# Nanobody variants against a Verrucomicrobiota cyclase

The target is a cyclase from a Verrucomicrobiota bacterium.

Target sequence: MTHLAAALKQRQKGDQSIMYILIRHKVTDFAKWKSVYHEHLPARQKAGLKEVHLLRNTENPNEVILLFSVEDLDKAQAFAASDDLRQAMQRAGVSDKPDVYFLE

Starting nanobody, numbered sequentially along the chain: EVQLVESGGGLVQPGGSLRLSCAASAFNIWFAGLAWYRQAPGKGRELVAGITVMGRTNYADSVKGRFTISRDNAKNTLYLQMNSLRPEDTAVYYCAATPGFYSLEEESFQYWGQGTLVTVSS

Here is the predicted structure of the unmutated complex.
């Protein structure tokens, strides 16, 4: 392995220290949101995002918490900033600003 | 294609206020790093304010307490509220965006608007 290749792997390893993304947001109607979420599965798979947990707040069942594992940080970033996800979130009725946490 | 379009610039007297808007298209600002930069005539471009995907904000010392960066995710729009404006705030203001989750370095911003002029004078 060349010095350049080793340096690139070290940089990629540092970026891949983000292994999970936790998202909390509210939705107007969980059943509607869940339907759009299921329909959008192929886009998440292409982005290397795997559902670890889909959780609901027991005191507010329209507050959803998602934990995803991140297979490829570059693909996850491109997907998250994509117009496709923006439109899906609007169709799904996401109703507040998501809180986002990047975890290792 | 991604576009960022600034608006809300204009002529204002010292002590006045303006609110700049940056409408994004073909891009999801919910999960993007966002910033306002400005460039005065004959000077380099400088960071005014930034906001990360996580919501952490960063301001240039010269604008702290006077300017506020914010976003309206439903409208896919970034804002800069500018209060207590001074003549030295006169510049072209640029909106910038990056899909990166945590970097607000100028070199990380892939998308830039064309700018909106703010003039602060009597």
């Amino acid at each position: 392995m060349t010095h350049l290749a080793a340096a690139l792997k070290q940089r990629q390893k540092g970026d891949q220290s983000i292994m999970y993304i936790l998202i909390r947001h509210k939705v107007t109607d969980f059943a509607k949101w869940k339907s759009v979420y299921h329909e959008h599965l192929p886009a998440r798979q292409k982005a290397g995002l795997k559902e670890v947990h889909l959780l609901r707040n027991t005191e507010n069942p329209n507050e959803v918490i998602l934990l995803f594992s991140v297979e490829d940080l570059d693909k996850a970033q491109a997907f998250a900033a994509s117009d496709d996800l923006r439109q899906a979130m609007q169709r799904a009725g996401v109703s507040d600003k998501p809180d986002v946490y990047f975890l290792e | 294609e991604v576009q960022l379009v600034e608006s809300g610039g204009g002529l204002v007297q010292p002590g006045g206020s303006l609110r700049l808007s940056c409408a994004a298209s073909a891009f999801n600002i919910w999960f993007a790093g966002l910033a306002w930069y400005r460039q005065a005539p004959g000077k380099g471009r400088e960071l005014v304010a930034g906001i990360t995907v996580m919501g952490r904000t960063n301001y240039a010392d010269s604008v702290k307490g006077r300017f506020t960066i914010s976003r309206d995710n439903a409208k896919n729009t970034l804002y800069l509220q500018m209060n207590s404006l001074r003549p030295e705030d006169t510049a072209v203001y640029y909106c910038a965006a990056t899909p990166g989750f945590y970097s607000l370095e100028e070199e990380s911003f892939q998308y830039w608007g064309q700018g909106t002029l703010v003039t602060v004078s009597s």

All structures and binding outcomes here are computed predictions, not measurements.

(1) The mutant combining alanine 26 to glycine with glutamate 105 to arginine has far lower predicted affinity than the starting design, which remains the incumbent. Ala26 in CDR1 only grazes target Asp83, and Glu105 in CDR3 has no stable contact. The mutant cannot be placed reliably on the target, so the contacts neither explain the loss nor assign it to one mutation.

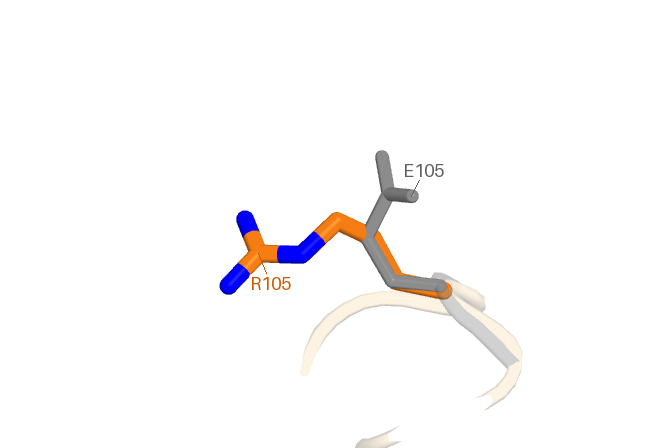
Glutamate 105 to arginine, overlaid on the incumbent's pose, with the old side chain gray, the new one orange and no target residue (otherwise blue) near enough to draw. In every panel, a dashed line is a polar contact in that particular model; the text goes by what most predictions agree on, which may be fewer bonds.

(2) Carrying asparagine 28 to tyrosine, the binder is predicted to be severely impaired in binding relative to the incumbent. Asn28 in CDR1 hydrogen-bonds to the backbone of target Ala80, pairs its own backbone with that of Ala81, and rests against Ala81 and Arg86. The mutant has no dependable pose, plausibly because a bulky ring cannot replace a short amide so near the target backbone.

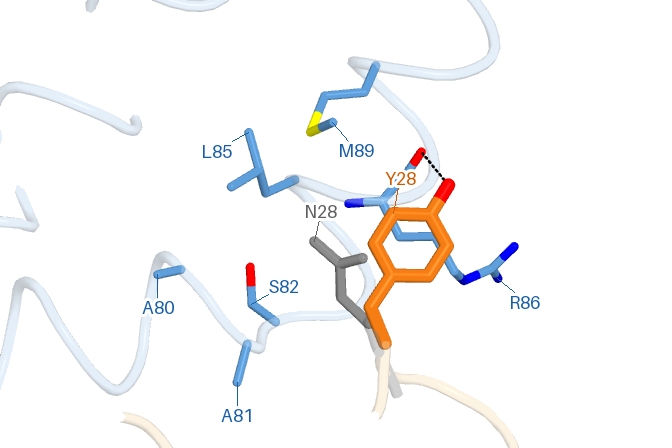
Asparagine 28 to tyrosine, with target Ala80, Ala81, Ser82, Leu85, Arg86 and Met89.

(3) The glycine 100 to lysine mutant is expected to bind more strongly than the incumbent, and replaces it. Gly100 in CDR3 only brushes target Gln77, whereas lysine also reaches Asp74, though lightly. Elsewhere, binder Trp30 gains contact with target Val94, and binder Tyr102 with target Phe102. A positive charge near the acidic Asp74 may contribute to the gain.

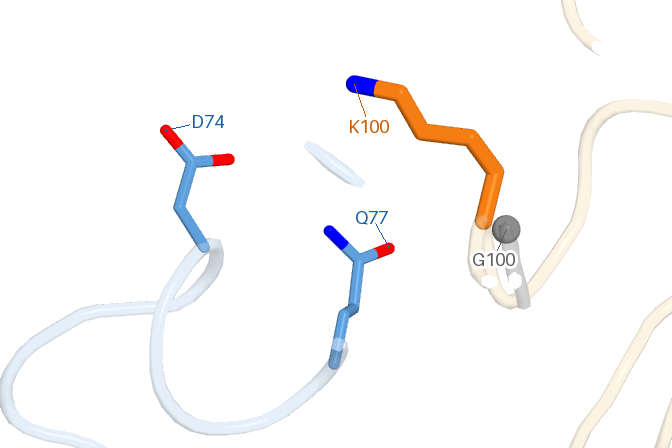
Glycine 100 to lysine, with target Asp74 and Gln77.

(4) The mutant with asparagine 28 to phenylalanine and lysine 100 to threonine binds far worse, according to the prediction. Phenylalanine lacks the amide that bonds to target Ala80, and threonine removes the charge near target Asp74. No reliable pose emerges and the two effects cannot be separated, although the result resembles that of tyrosine at position 28.

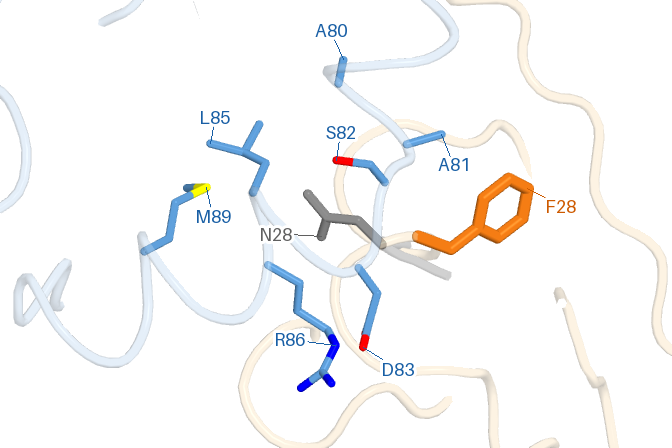
Asparagine 28 to phenylalanine, overlaid on the incumbent's pose, with target residues including Ala80, Ala81 and Arg86.

(5) Together, phenylalanine 101 to tryptophan and tyrosine 102 to asparagine are predicted to benefit binding, and both are carried forward. In CDR3, Phe101 lies against target Ile21, Leu73, Gln77, Ala80 and Phe102, with a backbone hydrogen bond to Gln77. Trp101 keeps all of these and adds Ile18 and Ala76. Binder Tyr102 contacts target Ile18 and Phe102, whereas Asn102 only skims Ile18. The larger indole probably fills this mostly nonpolar pocket better, but the paired change cannot establish which mutation helps.

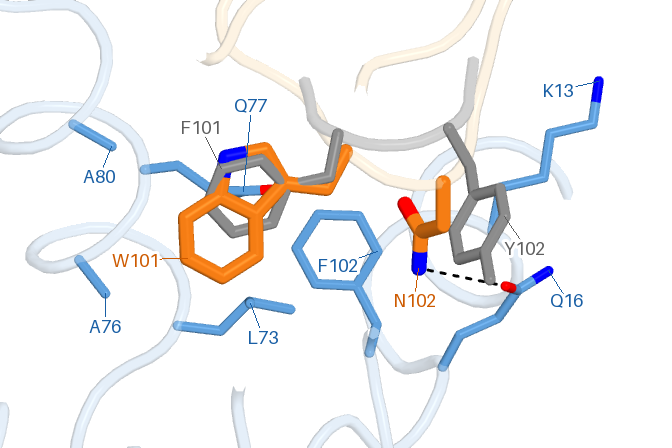
Phenylalanine 101 to tryptophan and tyrosine 102 to asparagine, with target residues including Leu73, Ala76, Gln77, Ala80 and Phe102.

(6) With glycine 55 to aspartate in place, the binder outperforms the incumbent in predicted binding and succeeds it. Gly55 in CDR2 has no lasting contact, while Asp55 lies against target Lys97 and forms a salt bridge with it. The carboxylate may also ease repulsion between that lysine and the nearby Arg71 of the binder framework.

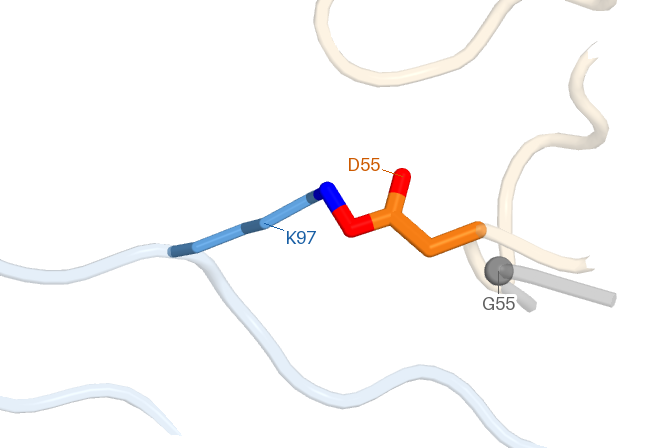
Glycine 55 to aspartate, with target Lys97.

(7) In the mutant with alanine 32 to glycine and methionine 54 to isoleucine, computed affinity is roughly maintained, and the incumbent stands. Position 32 in CDR1 makes no consistent contact in either form. In CDR2, Met54 touches target Phe102, and Ile54 adds Val100. Binder Trp30 gains target Asp96 and Lys97, but binder Asp55 loses its packing against Lys97, so the changes may cancel.

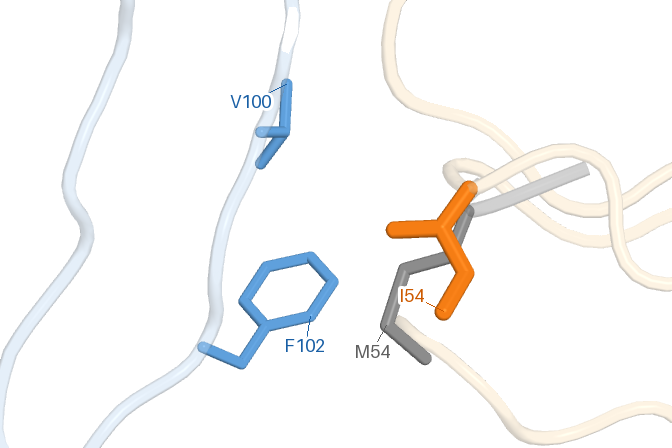
Methionine 54 to isoleucine, with the incumbent overlaid on the mutant's pose beside target Val100 and Phe102.

(8) Carrying asparagine 28 to proline and tryptophan 101 to leucine, the binder is greatly impaired in modelled binding and has no trustworthy pose. Proline lacks both the side-chain amide and the backbone NH of Asn28, which bonds to target Ala80 and Ala81. Leucine offers the pocket around target Ile21 and Leu73 less surface than tryptophan does. Either mutation could account for the loss.

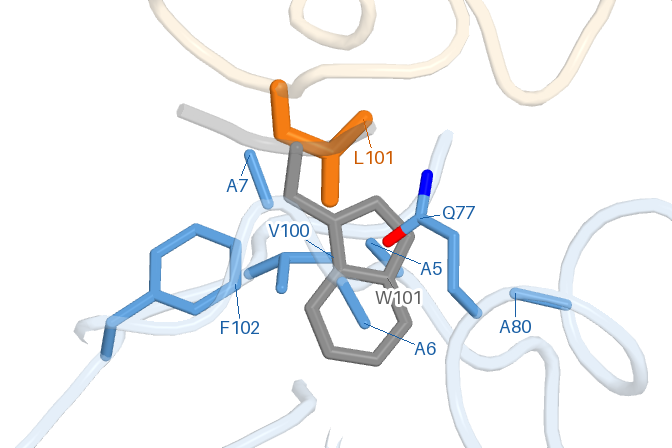
Tryptophan 101 to leucine, with target residues including Gln77, Ala80, Val100 and Phe102.

(9) The mutant with proline 99 to valine and tryptophan 101 to phenylalanine is expected to bind much more weakly than the incumbent. In CDR3, Pro99 rests on target Gln77, whereas Val99 meets Ala78. Phe101 retains only target Leu73 and Phe102 as packing partners, and its backbone hydrogen bond moves from Gln77 to Asp74. Binder Phe31 and Asn73 gain contacts, but Asn28 loses its bond to target Ala80, and Trp30 leaves target Met89 and Val94. Because Phe101 sits in the pocket in earlier designs, losing the rigid proline may contribute to this rearrangement, though its effect is not isolated.

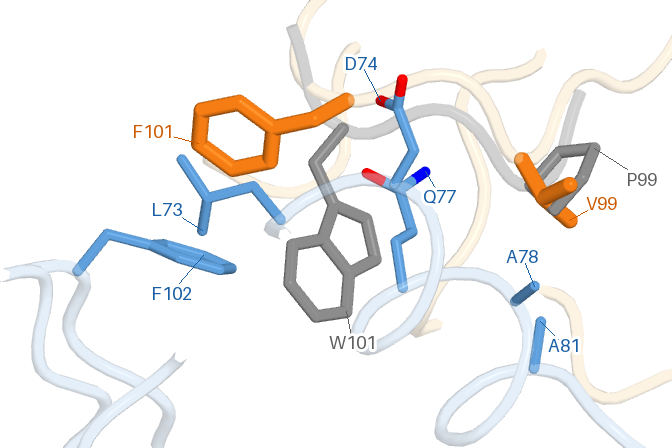
Proline 99 to valine and tryptophan 101 to phenylalanine, with the incumbent overlaid on the mutant's pose beside target Leu73, Asp74, Gln77, Ala78, Ala81 and Phe102.

(10) The single methionine 54 to isoleucine mutant binds about as well as the incumbent, by prediction, and is not retained. Ile54 again adds target Val100 to the Phe102 contact. Binder Trp30 exchanges target Val94 for Asp96 and Lys97, while binder Asp55 stops packing against Lys97. The mutation appears to redistribute contacts without a net benefit.

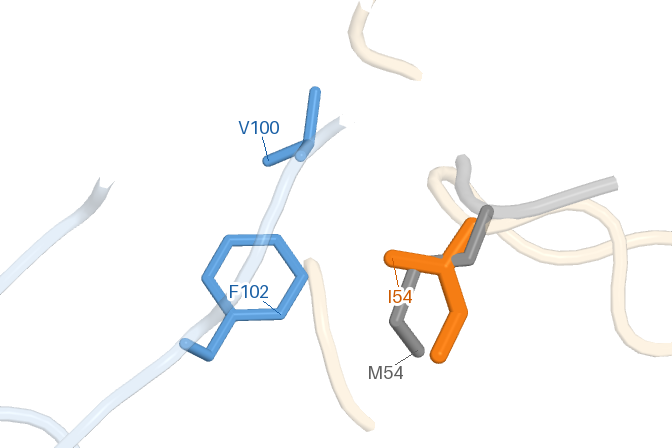
Methionine 54 to isoleucine, with target Val100 and Phe102.

(11) Tryptophan 101 to isoleucine is predicted to be highly detrimental to binding. Ile101 keeps the backbone hydrogen bond to target Gln77 and still touches Gln77 and Phe102, but it loses Ile18, Ile21, Leu73, Ala76 and Ala80, and the binder shifts on the target. Hydrophobic character alone seems insufficient without the reach of the indole.

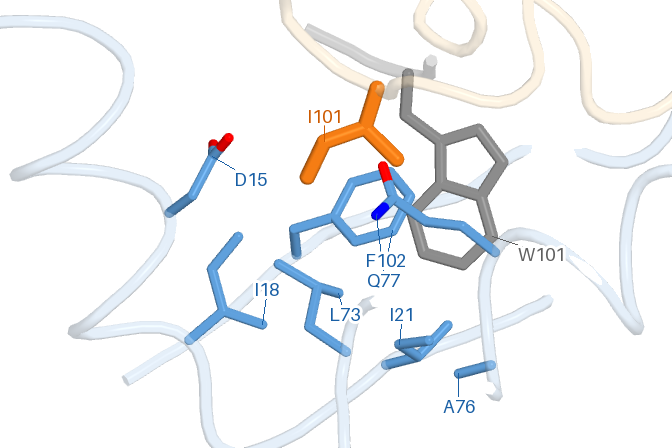
Tryptophan 101 to isoleucine, with target residues including Ile18, Ile21, Leu73, Gln77 and Phe102.

(12) With tryptophan 101 to serine in place, the binder underperforms the incumbent in computed binding. Of the pocket contacts, only faint ones with target Gln77 and Phe102 survive. Binder Met54 moves from target Phe102 to Val100 and Tyr101, and binder Pro99 gains target Ala81, while binder Phe31 and Asn76 lose target Ile23 and Arg86, respectively. An emptied pocket probably causes the decline, but the contacts do not explain why serine costs less than isoleucine.

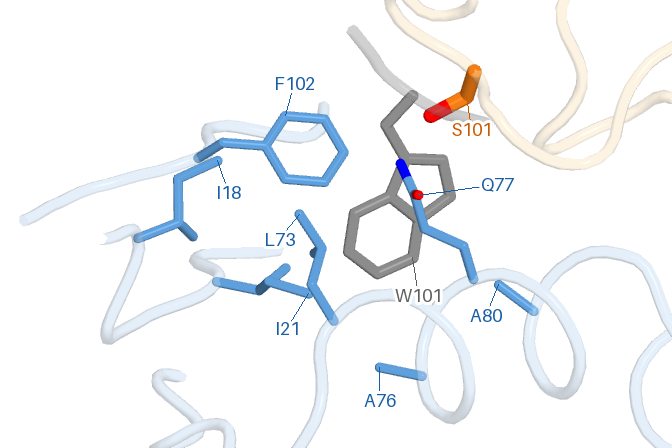
Tryptophan 101 to serine, with target residues including Ile18, Ile21, Leu73, Gln77 and Phe102.

(13) The isoleucine 29 to methionine mutant's predicted affinity is about level with that of the incumbent, which is kept. Neither side chain at this CDR1 position engages the target steadily, which may explain the tolerance. Neighboring Trp30 trades target Val94 for Lys97, and framework Asn76 loses target Arg86.

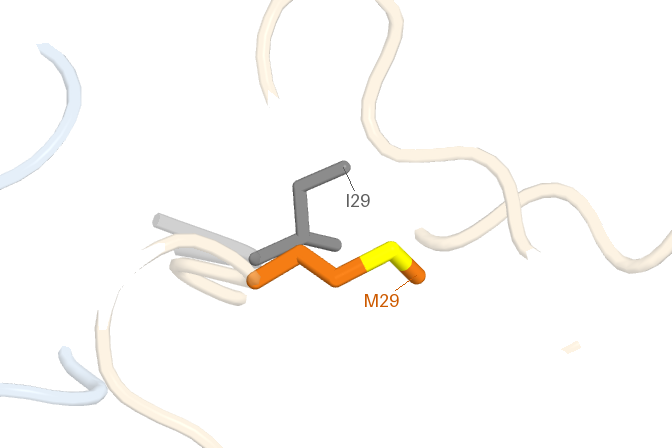
Isoleucine 29 to methionine, with no target residue near enough to draw.

(14) Carrying asparagine 28 to methionine and tryptophan 101 to leucine, the binder is predicted to be far weaker than the incumbent, and its placement is uncertain. Methionine is flexible but cannot reproduce the amide's hydrogen bond to target Ala80, and leucine probably underfills the tryptophan pocket. Their separate contributions are unresolved.

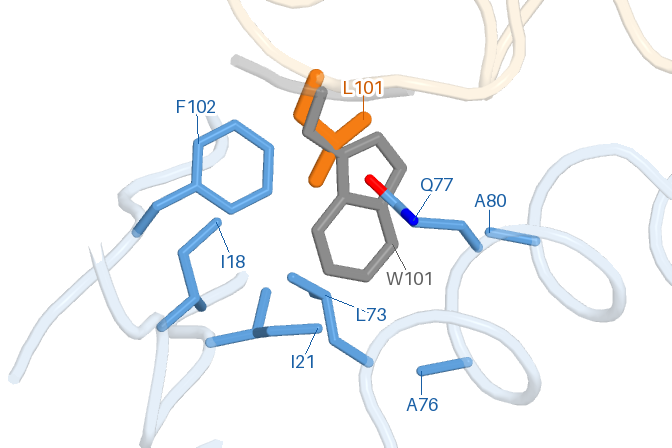
Tryptophan 101 to leucine, overlaid on the incumbent's pose, with target residues including Ile21, Leu73, Gln77 and Phe102.

(15) The methionine 54 to asparagine mutant binds about equally well, as modelled, leaving the incumbent in place. Packing against target Phe102 gives way to a hydrogen bond with the backbone of target Val100. The polar interaction with this strand may compensate for the lost nonpolar one.

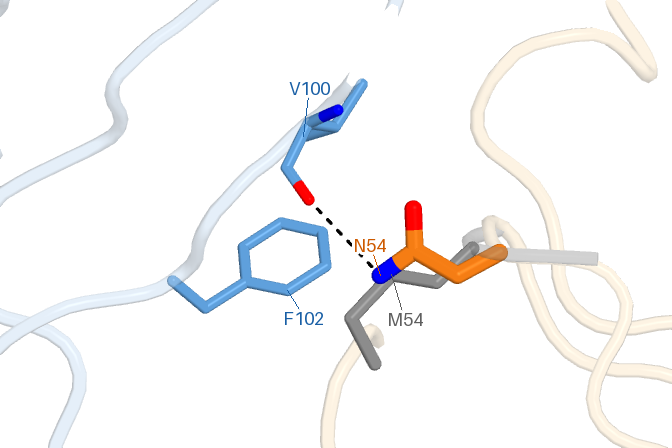
Methionine 54 to asparagine, with target Val100 and Phe102.

(16) Tryptophan 101 to valine is expected to harm binding greatly. Like isoleucine, valine keeps the backbone hydrogen bond to target Gln77 but packs against only Gln77 and Phe102. Binder Phe31 also loses target Ile23. A short, branched side chain again appears unable to span the pocket.

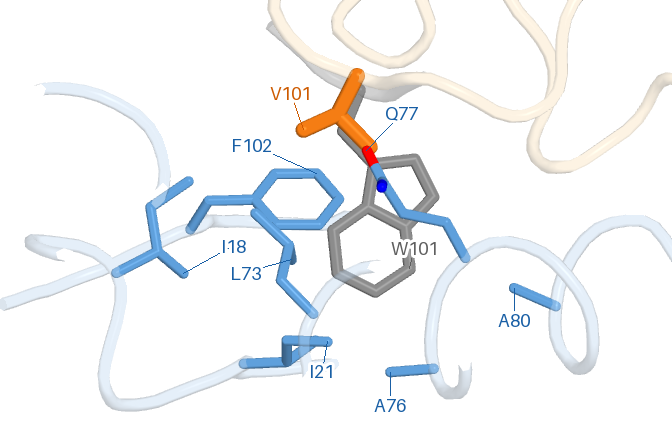
Tryptophan 101 to valine, with target residues including Ile18, Ile21, Leu73, Gln77 and Phe102.

The best design overall is mutant 6, which carries glycine 55 to aspartate, glycine 100 to lysine, phenylalanine 101 to tryptophan and tyrosine 102 to asparagine. Its predicted binding is far better than that of the starting design, and its interface is modelled with moderate confidence.

Final sequence: EVQLVESGGGLVQPGGSLRLSCAASAFNIWFAGLAWYRQAPGKGRELVAGITVMDRTNYADSVKGRFTISRDNAKNTLYLQMNSLRPEDTAVYYCAATPKWNSLEEESFQYWGQGTLVTVSS

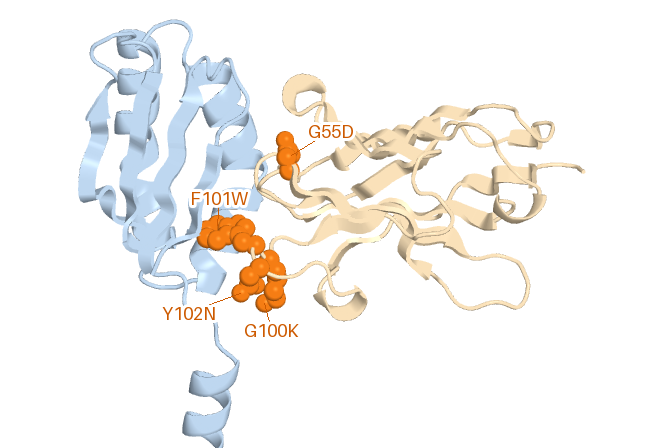
The final complex, with the target pale blue, the binder pale orange and the side chains that differ from the start as orange spheres.

The predictions favor a large aromatic side chain at binder position 101. Tryptophan there spans target Ile18, Ile21, Leu73, Ala76, Gln77, Ala80 and Phe102, and isoleucine, valine and serine all fare worse. They also favor asparagine at position 28, bonded to the target backbone at Ala80 and Ala81. Every mutant lacking it is predicted to bind far worse, although only tyrosine is tested alone. Binder Phe27, Trp30, Phe31 and Val53 supply further nonpolar packing in the model but are never varied.

Around this core, the predictions favor complementary charges: binder Asp55 against target Lys97, and binder Lys100 against target Asp74, both of which form salt bridges in the final model. Binder position 54 accepts methionine, isoleucine or asparagine, and the modest changes tried at 29 and 32 appear neutral. The changes to avoid are replacing Asn28, putting a small or branched aliphatic side chain at 101 and, less certainly, removing Pro99.